# Mutating a nanobody against a hydrogenase expression/formation protein

Target, a hydrogenase expression/formation protein from the Terrabacteria group: MKKIVLLGIGNLLYSDEGLGVQVVQALQREYFFPDNVEVVDGGTQGLLLLEYLEEADYFLCVDAVNGGEEPGTLIRMEREELPHYVGIKMSQHQLGFQEVLALARLRGTLPEKIVLLGLQPASFDFGMELSAPIYQALPTLKEALLEQLREWDAMPLKIE

Starting nanobody, numbered sequentially along the chain: QVQLQESGGGLVQTGGSLRLSCKASGRSISDLTVAWSRQAPGKQREFVASIESFSGITYYSGSVKGRFTVSRDNAKETVYLQMNDLKPEDSAVYYCAARPDLPPGTISRSRSYWGRGTQVTVSS

The predicted pose of the binder on its target:
């Protein structure tokens, strides 16, 4: 059985910066995951993410992603595309996810599969509220996450 | 950390009743959201019923609503599924699952725990 990590990144106190954490928390509440899936609220922690990356055979990350797109645009990146990943620029206290990936590569511990799914943010204002474009795009992001888990034979059970 | 053991399955006639138990160890059942699911041969696993950790709110799939009742006994660390008016299509392996909610804070992890299942067979 493959070990799967579903990890949300972000700061809940700064609107769209928290979307990764908010989505993962919502999915955890709405579903029961298979026992090979660990759901992680990663917050804003940089180097601590290395532990979760190295524990996984398949790694699914959720974050606000600056892809130069319109706010709310779904962005998907796989292992080969991750060198172009641009995370939240204002999270200066975290080692970027790219740096954590680079460390895992040097250590020979990269997961077999890595996928990042995210949305182009609109706002980093203080507050826990998501911007309208992000809020409206959450169902699309959630569906993409569930489809990725389904492809990995890890579809969770929805609470009705 | 959390271990779940289902019991109470067996053979029963159409129209009969069974009571399934899901006993938890390693953590208080009051802190866990618990769900029942079932899987019949050749079918996908389906949601049956759940009871929330904090609120105690219950949810039921449409196929069992009105016939099944989920409840919790914190003193016995057990969640029950009372199944009444059983039908042949209720025959399945029944699984309980439990999870803590992600706690407030910046770093936390959560895993759902699943029992091994108990067989329910409803005969004509």
């Amino acid at each position: 059985m493959k070990k799967i990590v579903l990890l949300g990144i972000g700061n809940l106190l700064y609107s769209d910066e928290g979307l990764g954490v908010q989505v993962v928390q919502a999915l955890q509440r709405e579903y029961f995951f298979p026992d090979n899936v660990e759901v992680v609220d990663g917050g804003t922690q940089g180097l601590l993410l290395l532990e979760y990356l190295e524990e996984a055979d398949y790694f699914l990350c959720v974050d606000a992603v600056n892809g130069g797109e319109e706010p709310g645009t779904l962005i998907r990146m796989e292992r080969e595309e991750l060198p172009h990943y641009v995370g939240i620029k204002m999270s200066q206290h975290q080692l970027g996810f790219q740096e954590v990936l680079a460390l895992a590569r040097l250590r020979g511990t990269l997961p077999e599969k890595i996928v990042l799914l995210g949305l182009q943010p609109a706002s980093f204002d203080f507050g826990m509220e998501l911007s309208a474009p992000i809020y409206q795009a959450l169902p699309t992001l959630k569906e993409a996450l569930l489809e990725q888990l389904r492809e990995w034979d890890a579809m969770p059970l929805k609470i009705e | 950390q959390v271990q779940l053991q289902e019991s109470g399955g067996g053979l029963v006639q159409t129209g009969g009743s069974l009571r399934l138990s899901c006993k938890a160890s390693g953590r208080s059942i009051s802190d866990l959201t618990v769900a029942w699911s079932r899987q019949a041969p050749g079918k996908q696993r389906e949601f049956v019923a759940s009871i929330e950790s904090f609120s105690g709110i219950t949810y039921y799939s449409g196929s069992v609503k009105g016939r099944f009742t989920v409840s919790r006994d914190n003193a016995k660390e057990t969640v029950y599924l009372q199944m009444n008016d059983l039908k042949p299509e209720d025959s399945a392996v029944y699984y309980c699952a439990a999870r803590p909610d992600l706690p407030p804070g910046t770093i936390s992890r959560s895993r759902s725990y699943w029992g091994r299942g108990t067989q329910v067979t409803v005969s004509s």

All structures and changes in binding described here came from computation, not from experiment.

1. The first variant was L102P+G105S+T106V, all in the nanobody's CDR3. L102 had rested against target Q28, while G105 and T106 had only grazed target D41. Predicted affinity fell sharply, and no reliable complex emerged. Adding a proline and removing a flexible glycine may have distorted the loop, but the mutations could not be judged separately. The starting design remained the parent.

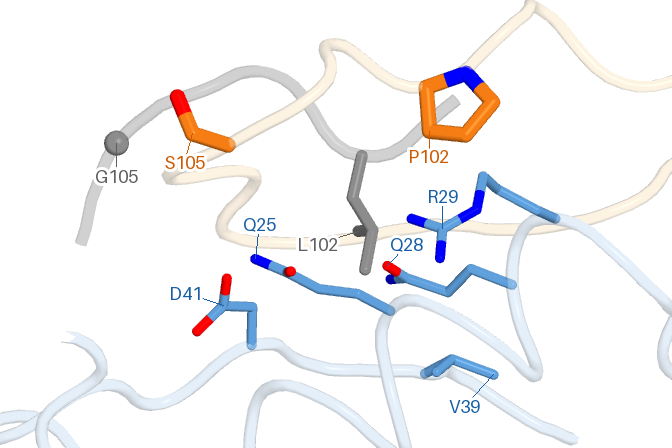
L102P and G105S near target Q28 and D41, with old side chains in gray, new ones in orange and target residues in blue. In every panel, a dashed line is a polar contact in that particular model; only those that persist from model to model count as bonds in the text.

2. In T33F+A35L+L102Y, two CDR1 residues that had touched target F32 were enlarged, as was L102, which had touched target Q28. Predicted affinity held level, so the parent was kept. Binder F33 and L35 both met target F32, and binder F33 also reached target I159, but Y102 found no lasting partner. Binder Y59 and R99 lost some contacts, so gains and losses may have cancelled.

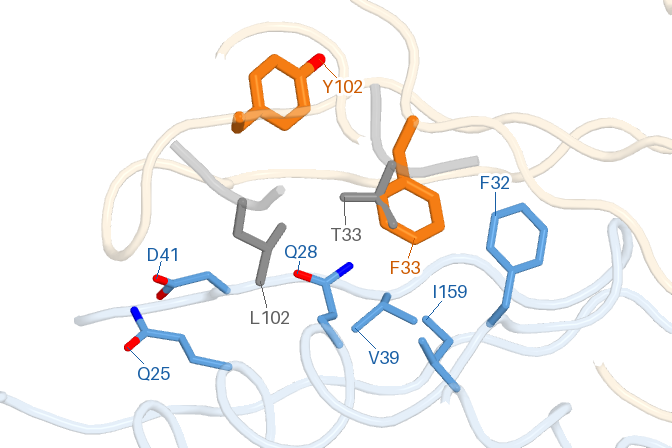
T33F and L102Y with target Q28, F32 and I159.

3. A35E+S110A+R111H altered CDR1 and CDR3. A35 had touched target F32, S110 had hydrogen-bonded to target Q28 and paired backbones with target V39, and R111 had brushed target D35, V37 and E38. The result was a large fall in predicted affinity, with no dependable binding mode. Placing a charge beside the target's aromatic ring and removing the serine hydroxyl were both plausible causes.

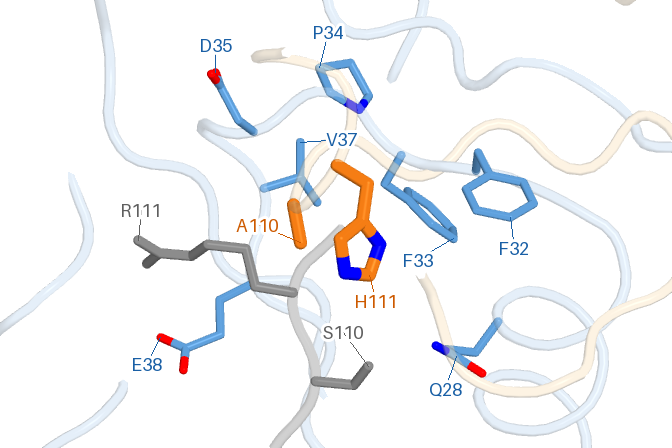
S110A and R111H, overlaid on the parent's pose, near target Q28, D35 and E38.

4. T33V replaced a hydroxyl with a methyl group at a CDR1 position lying against target F32. Predicted affinity was essentially unchanged, and the parent stayed. Valine kept that contact, although binder R99 and P100 lost some of their hold on target Q28. The threonine hydroxyl was apparently dispensable.

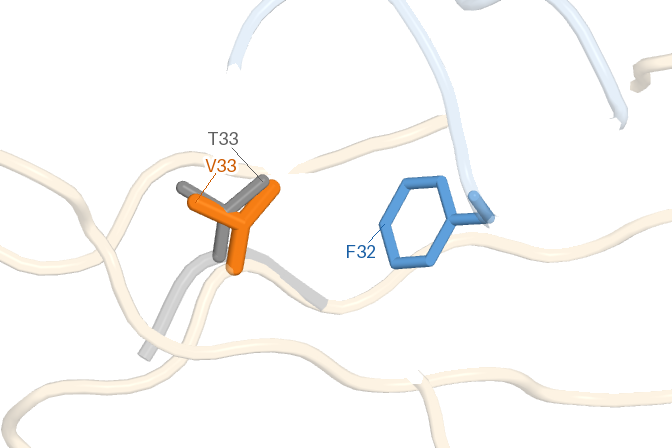
T33V beside target F32.

5. R99F changed a CDR3 arginine that had hydrogen-bonded to the backbone of target Q28, R29 and Y31 and lain against target Q28, R29 and F32. Predicted affinity dropped steeply, and the nanobody could not be placed with confidence. Backbone carbonyls at the end of a helix suit a positively charged hydrogen-bond donor, and phenylalanine probably failed because it offered neither charge nor donor.

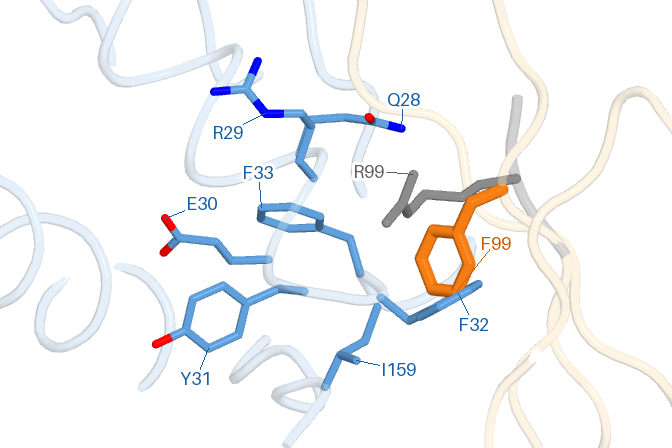
R99F, overlaid on the parent's pose, with target Q28, R29, Y31 and F32.

6. Next came A35Y+S108F+R109I. A35 had touched target F32, and S108 had formed a backbone hydrogen bond with target D41. R109 had leaned on target Y52 and made salt bridges with target E38, E51 and E55. Predicted affinity fell a long way, leaving no trustworthy pose. Losing the positive charge in this acidic patch was a likely cause, though either new aromatic ring might also have crowded the interface.

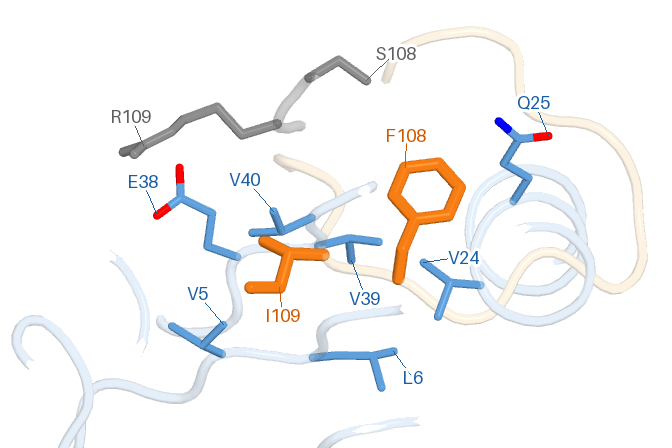
S108F and R109I, overlaid on the parent's pose, near target E38, V39 and V40.

7. P103V changed a CDR3 proline that had no persistent contact with the target. Predicted affinity rose, and this variant became the parent. V103 only skimmed target D41, but neighboring binder L102 now touched target V39, while binder R99 let go of target R29. Valine's own contact hardly explained the gain, which may have come from freeing the loop to settle differently.

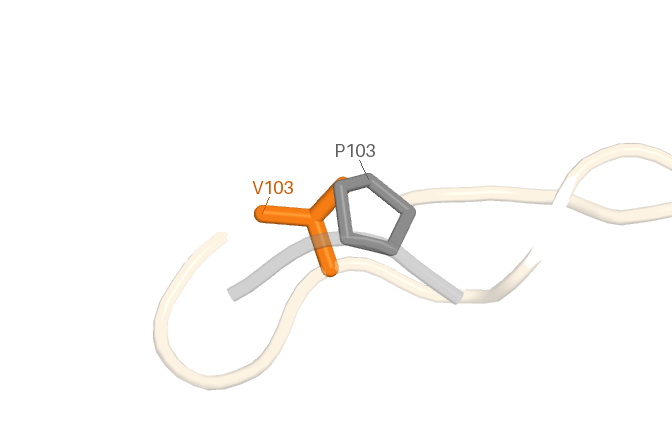
P103V, with no target residue near enough to be shown.

8. S110L acted on the CDR3 serine that had pressed against and hydrogen-bonded to target Q28 while pairing with the backbone of target V39. A steep fall in predicted affinity followed. Leucine kept the packing and backbone pairing but could not make the side-chain hydrogen bond. Binder R99, P100 and L102 also lost contacts, and binder R109 came close to the like charge of target K3. The site seemed to favor a small polar residue.

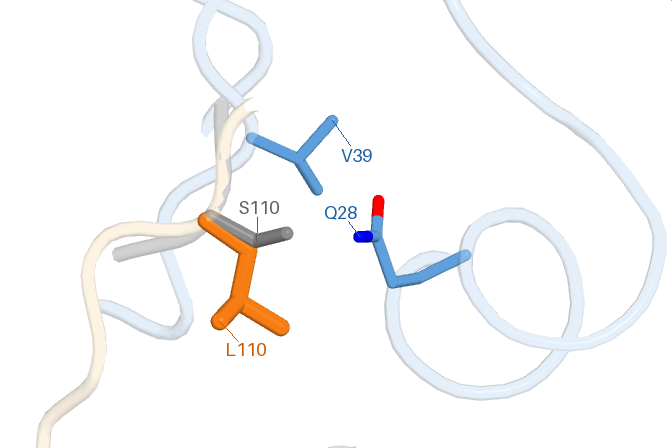
S110L beside target Q28 and V39.

9. T33S+R99K+S112T combined conservative mutations in CDR1 and CDR3. T33 had touched target F32, R99 had bonded to the backbone of target Q28 and Y31, and S112 to that of target F33. Predicted affinity rose, giving a new parent. K99 preserved arginine's hydrogen bonds, T112 kept serine's while adding contact with target F32, and S33 barely reached that ring. Threonine's extra methyl may have helped, but no mutation was isolated.

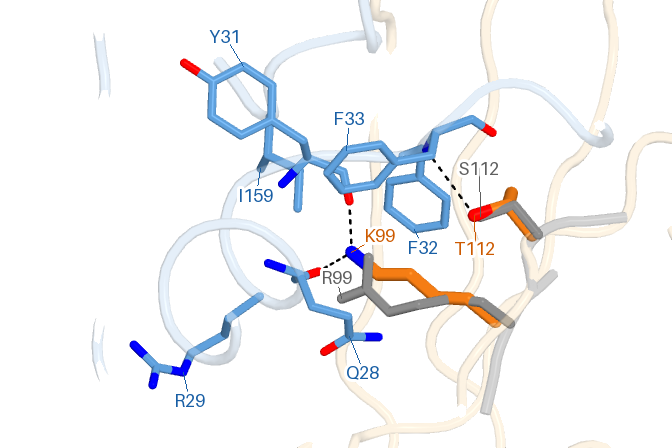
R99K and S112T with target Q28, Y31, F32 and F33.

10. S110L was then made in the new parent, where the serine still engaged target Q28 and V39. Predicted affinity fell, though less steeply than before. Leucine gained packing against target V39, yet again lacked the hydrogen bond to target Q28, and binder R109 again approached target K3. Extra nonpolar contact apparently could not make up for the serine.

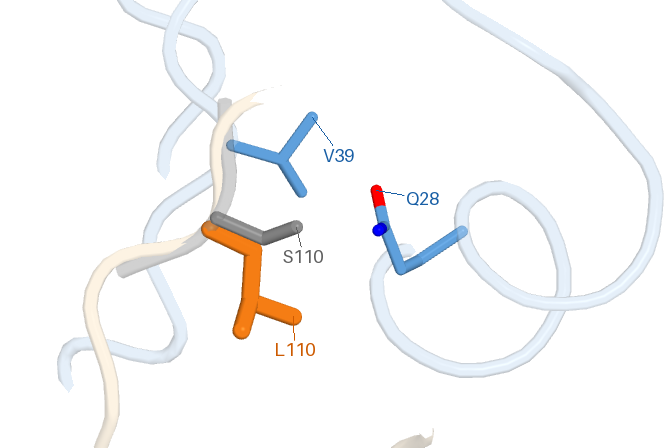
S110L in the new parent, with target Q28 and V39.

11. A35G+Y59E+D101L changed a residue in each CDR. A35 had touched target F32, Y59 had lain against target I159, and D101 had just grazed target Q28. With these mutations predicted affinity rose, and all were carried forward. L101 packed against target R29, and E59 still touched target I159. G35 scarcely met target F32, but binder S50 and W114 now did, while binder L102 and I107 lost some contacts. Glycine may have made room around the ring, and leucine may have suited arginine's aliphatic stem, but their contributions were not separated.

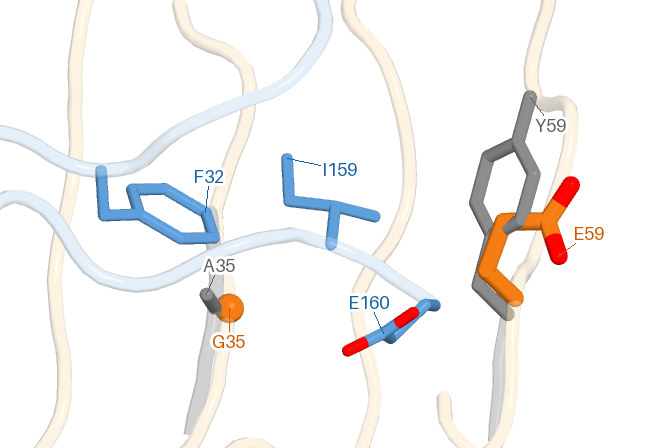
A35G and Y59E with target F32, I159 and E160.

12. In S33A+R109S+T112E, the outgoing S33 had barely met target F32, R109 had bridged the target's glutamates, and T112 had touched target F32 and F33, bonding to the latter's backbone. Predicted affinity plunged, and no convincing complex was found. Serine could not replace the salt bridges, and glutamate was probably a poor partner for a backbone carbonyl. Either might have sufficed to cause the fall.

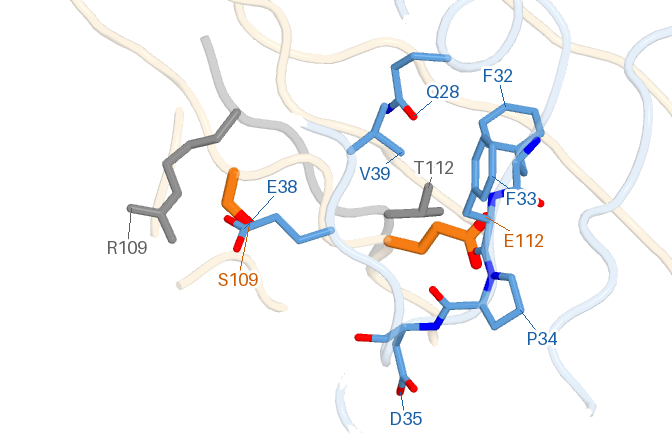
R109S and T112E, overlaid on the parent's pose, near target F32, F33 and E38.

13. G35S+L102A+R109E replaced a glycine at the edge of target F32, a leucine lying on target V24, Q25 and Q28, and the arginine facing target E38, E51 and E55. Predicted affinity fell heavily, with the binding mode left uncertain. Repulsion between E109 and the acidic patch was the likeliest explanation, although the other mutations could have contributed.

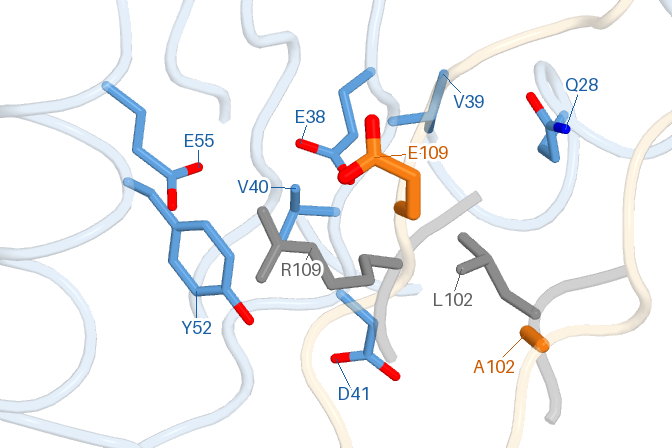
L102A and R109E, overlaid on the parent's pose, near target Q28, E38, Y52 and E55.

14. T112L changed only the CDR3 threonine that had nestled against target F32 and F33 and bonded to the target's backbone there. The fall in predicted affinity was large, and no credible pose remained. Both serine and threonine had supplied a hydroxyl here, so its loss, leucine's bulk or both were probably responsible.

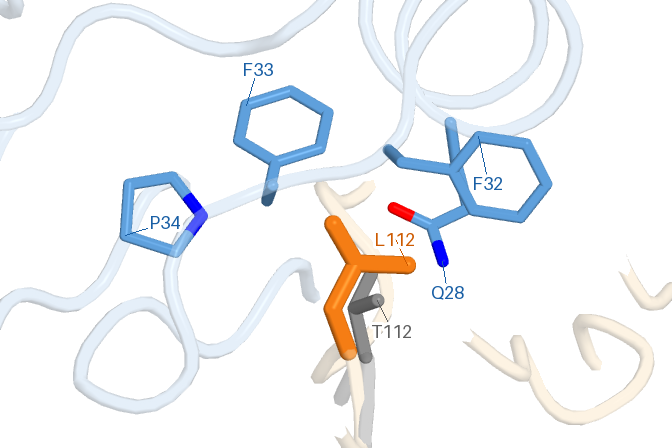
T112L, overlaid on the parent's pose, with target F32, F33 and P34.

15. P100F replaced a CDR3 proline whose backbone had hydrogen-bonded to target Q28. Predicted affinity showed no real change, and the parent was retained. F100 kept the bond and added no contact, suggesting that the main chain did the work here.

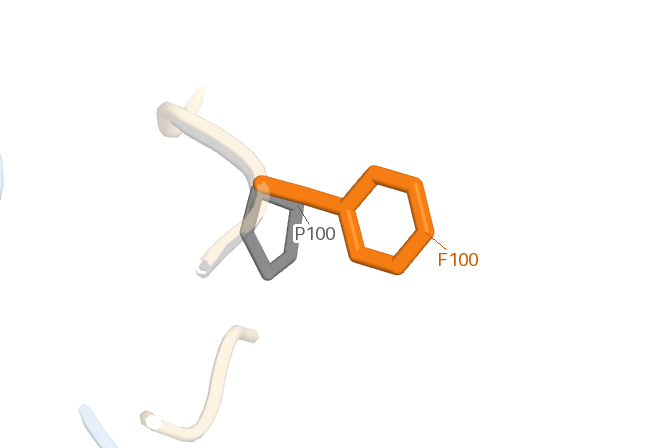
P100F, with no target residue within drawing range.

The best design was variant 11, carrying T33S+A35G+Y59E+R99K+D101L+P103V+S112T. Its interface was modelled with confidence, and its predicted affinity was far above that of the starting nanobody.

Final sequence: QVQLQESGGGLVQTGGSLRLSCKASGRSISDLSVGWSRQAPGKQREFVASIESFSGITEYSGSVKGRFTVSRDNAKETVYLQMNDLKPEDSAVYYCAAKPLLVPGTISRSRTYWGRGTQVTVSS

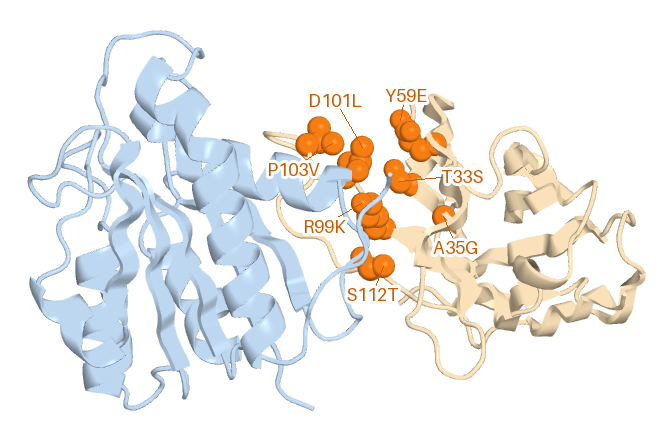
The final complex, with the target in pale blue, the nanobody in pale orange and mutated side chains as orange spheres.

Overall, the predictions favored an interface carried mainly by CDR3. Binder position 99 called for a positive donor, lysine or arginine, facing the target backbone at Q28, R29 and Y31. Small hydroxyl-bearing residues suited position 110, against target Q28, and position 112, against target F33. Binder S108 and S110 paired with the target strand at D41 and V39. Arginine at 109 matched target E38, E51 and E55, and every variant lacking it fared far worse, though each had other mutations too.

Around this core, the favored design placed binder L101 and L102 on the target helix, enclosed target F32 with binder S50, A97, K99, T112 and W114, and laid framework F47 across the target's C-terminal tail. Binder positions 33 and 100 tolerated varied side chains, and valine outdid proline at 103. The predictions argued against bulky nonpolar residues at 99, 110 and 112 and, less directly, against giving up the positive charge at 109.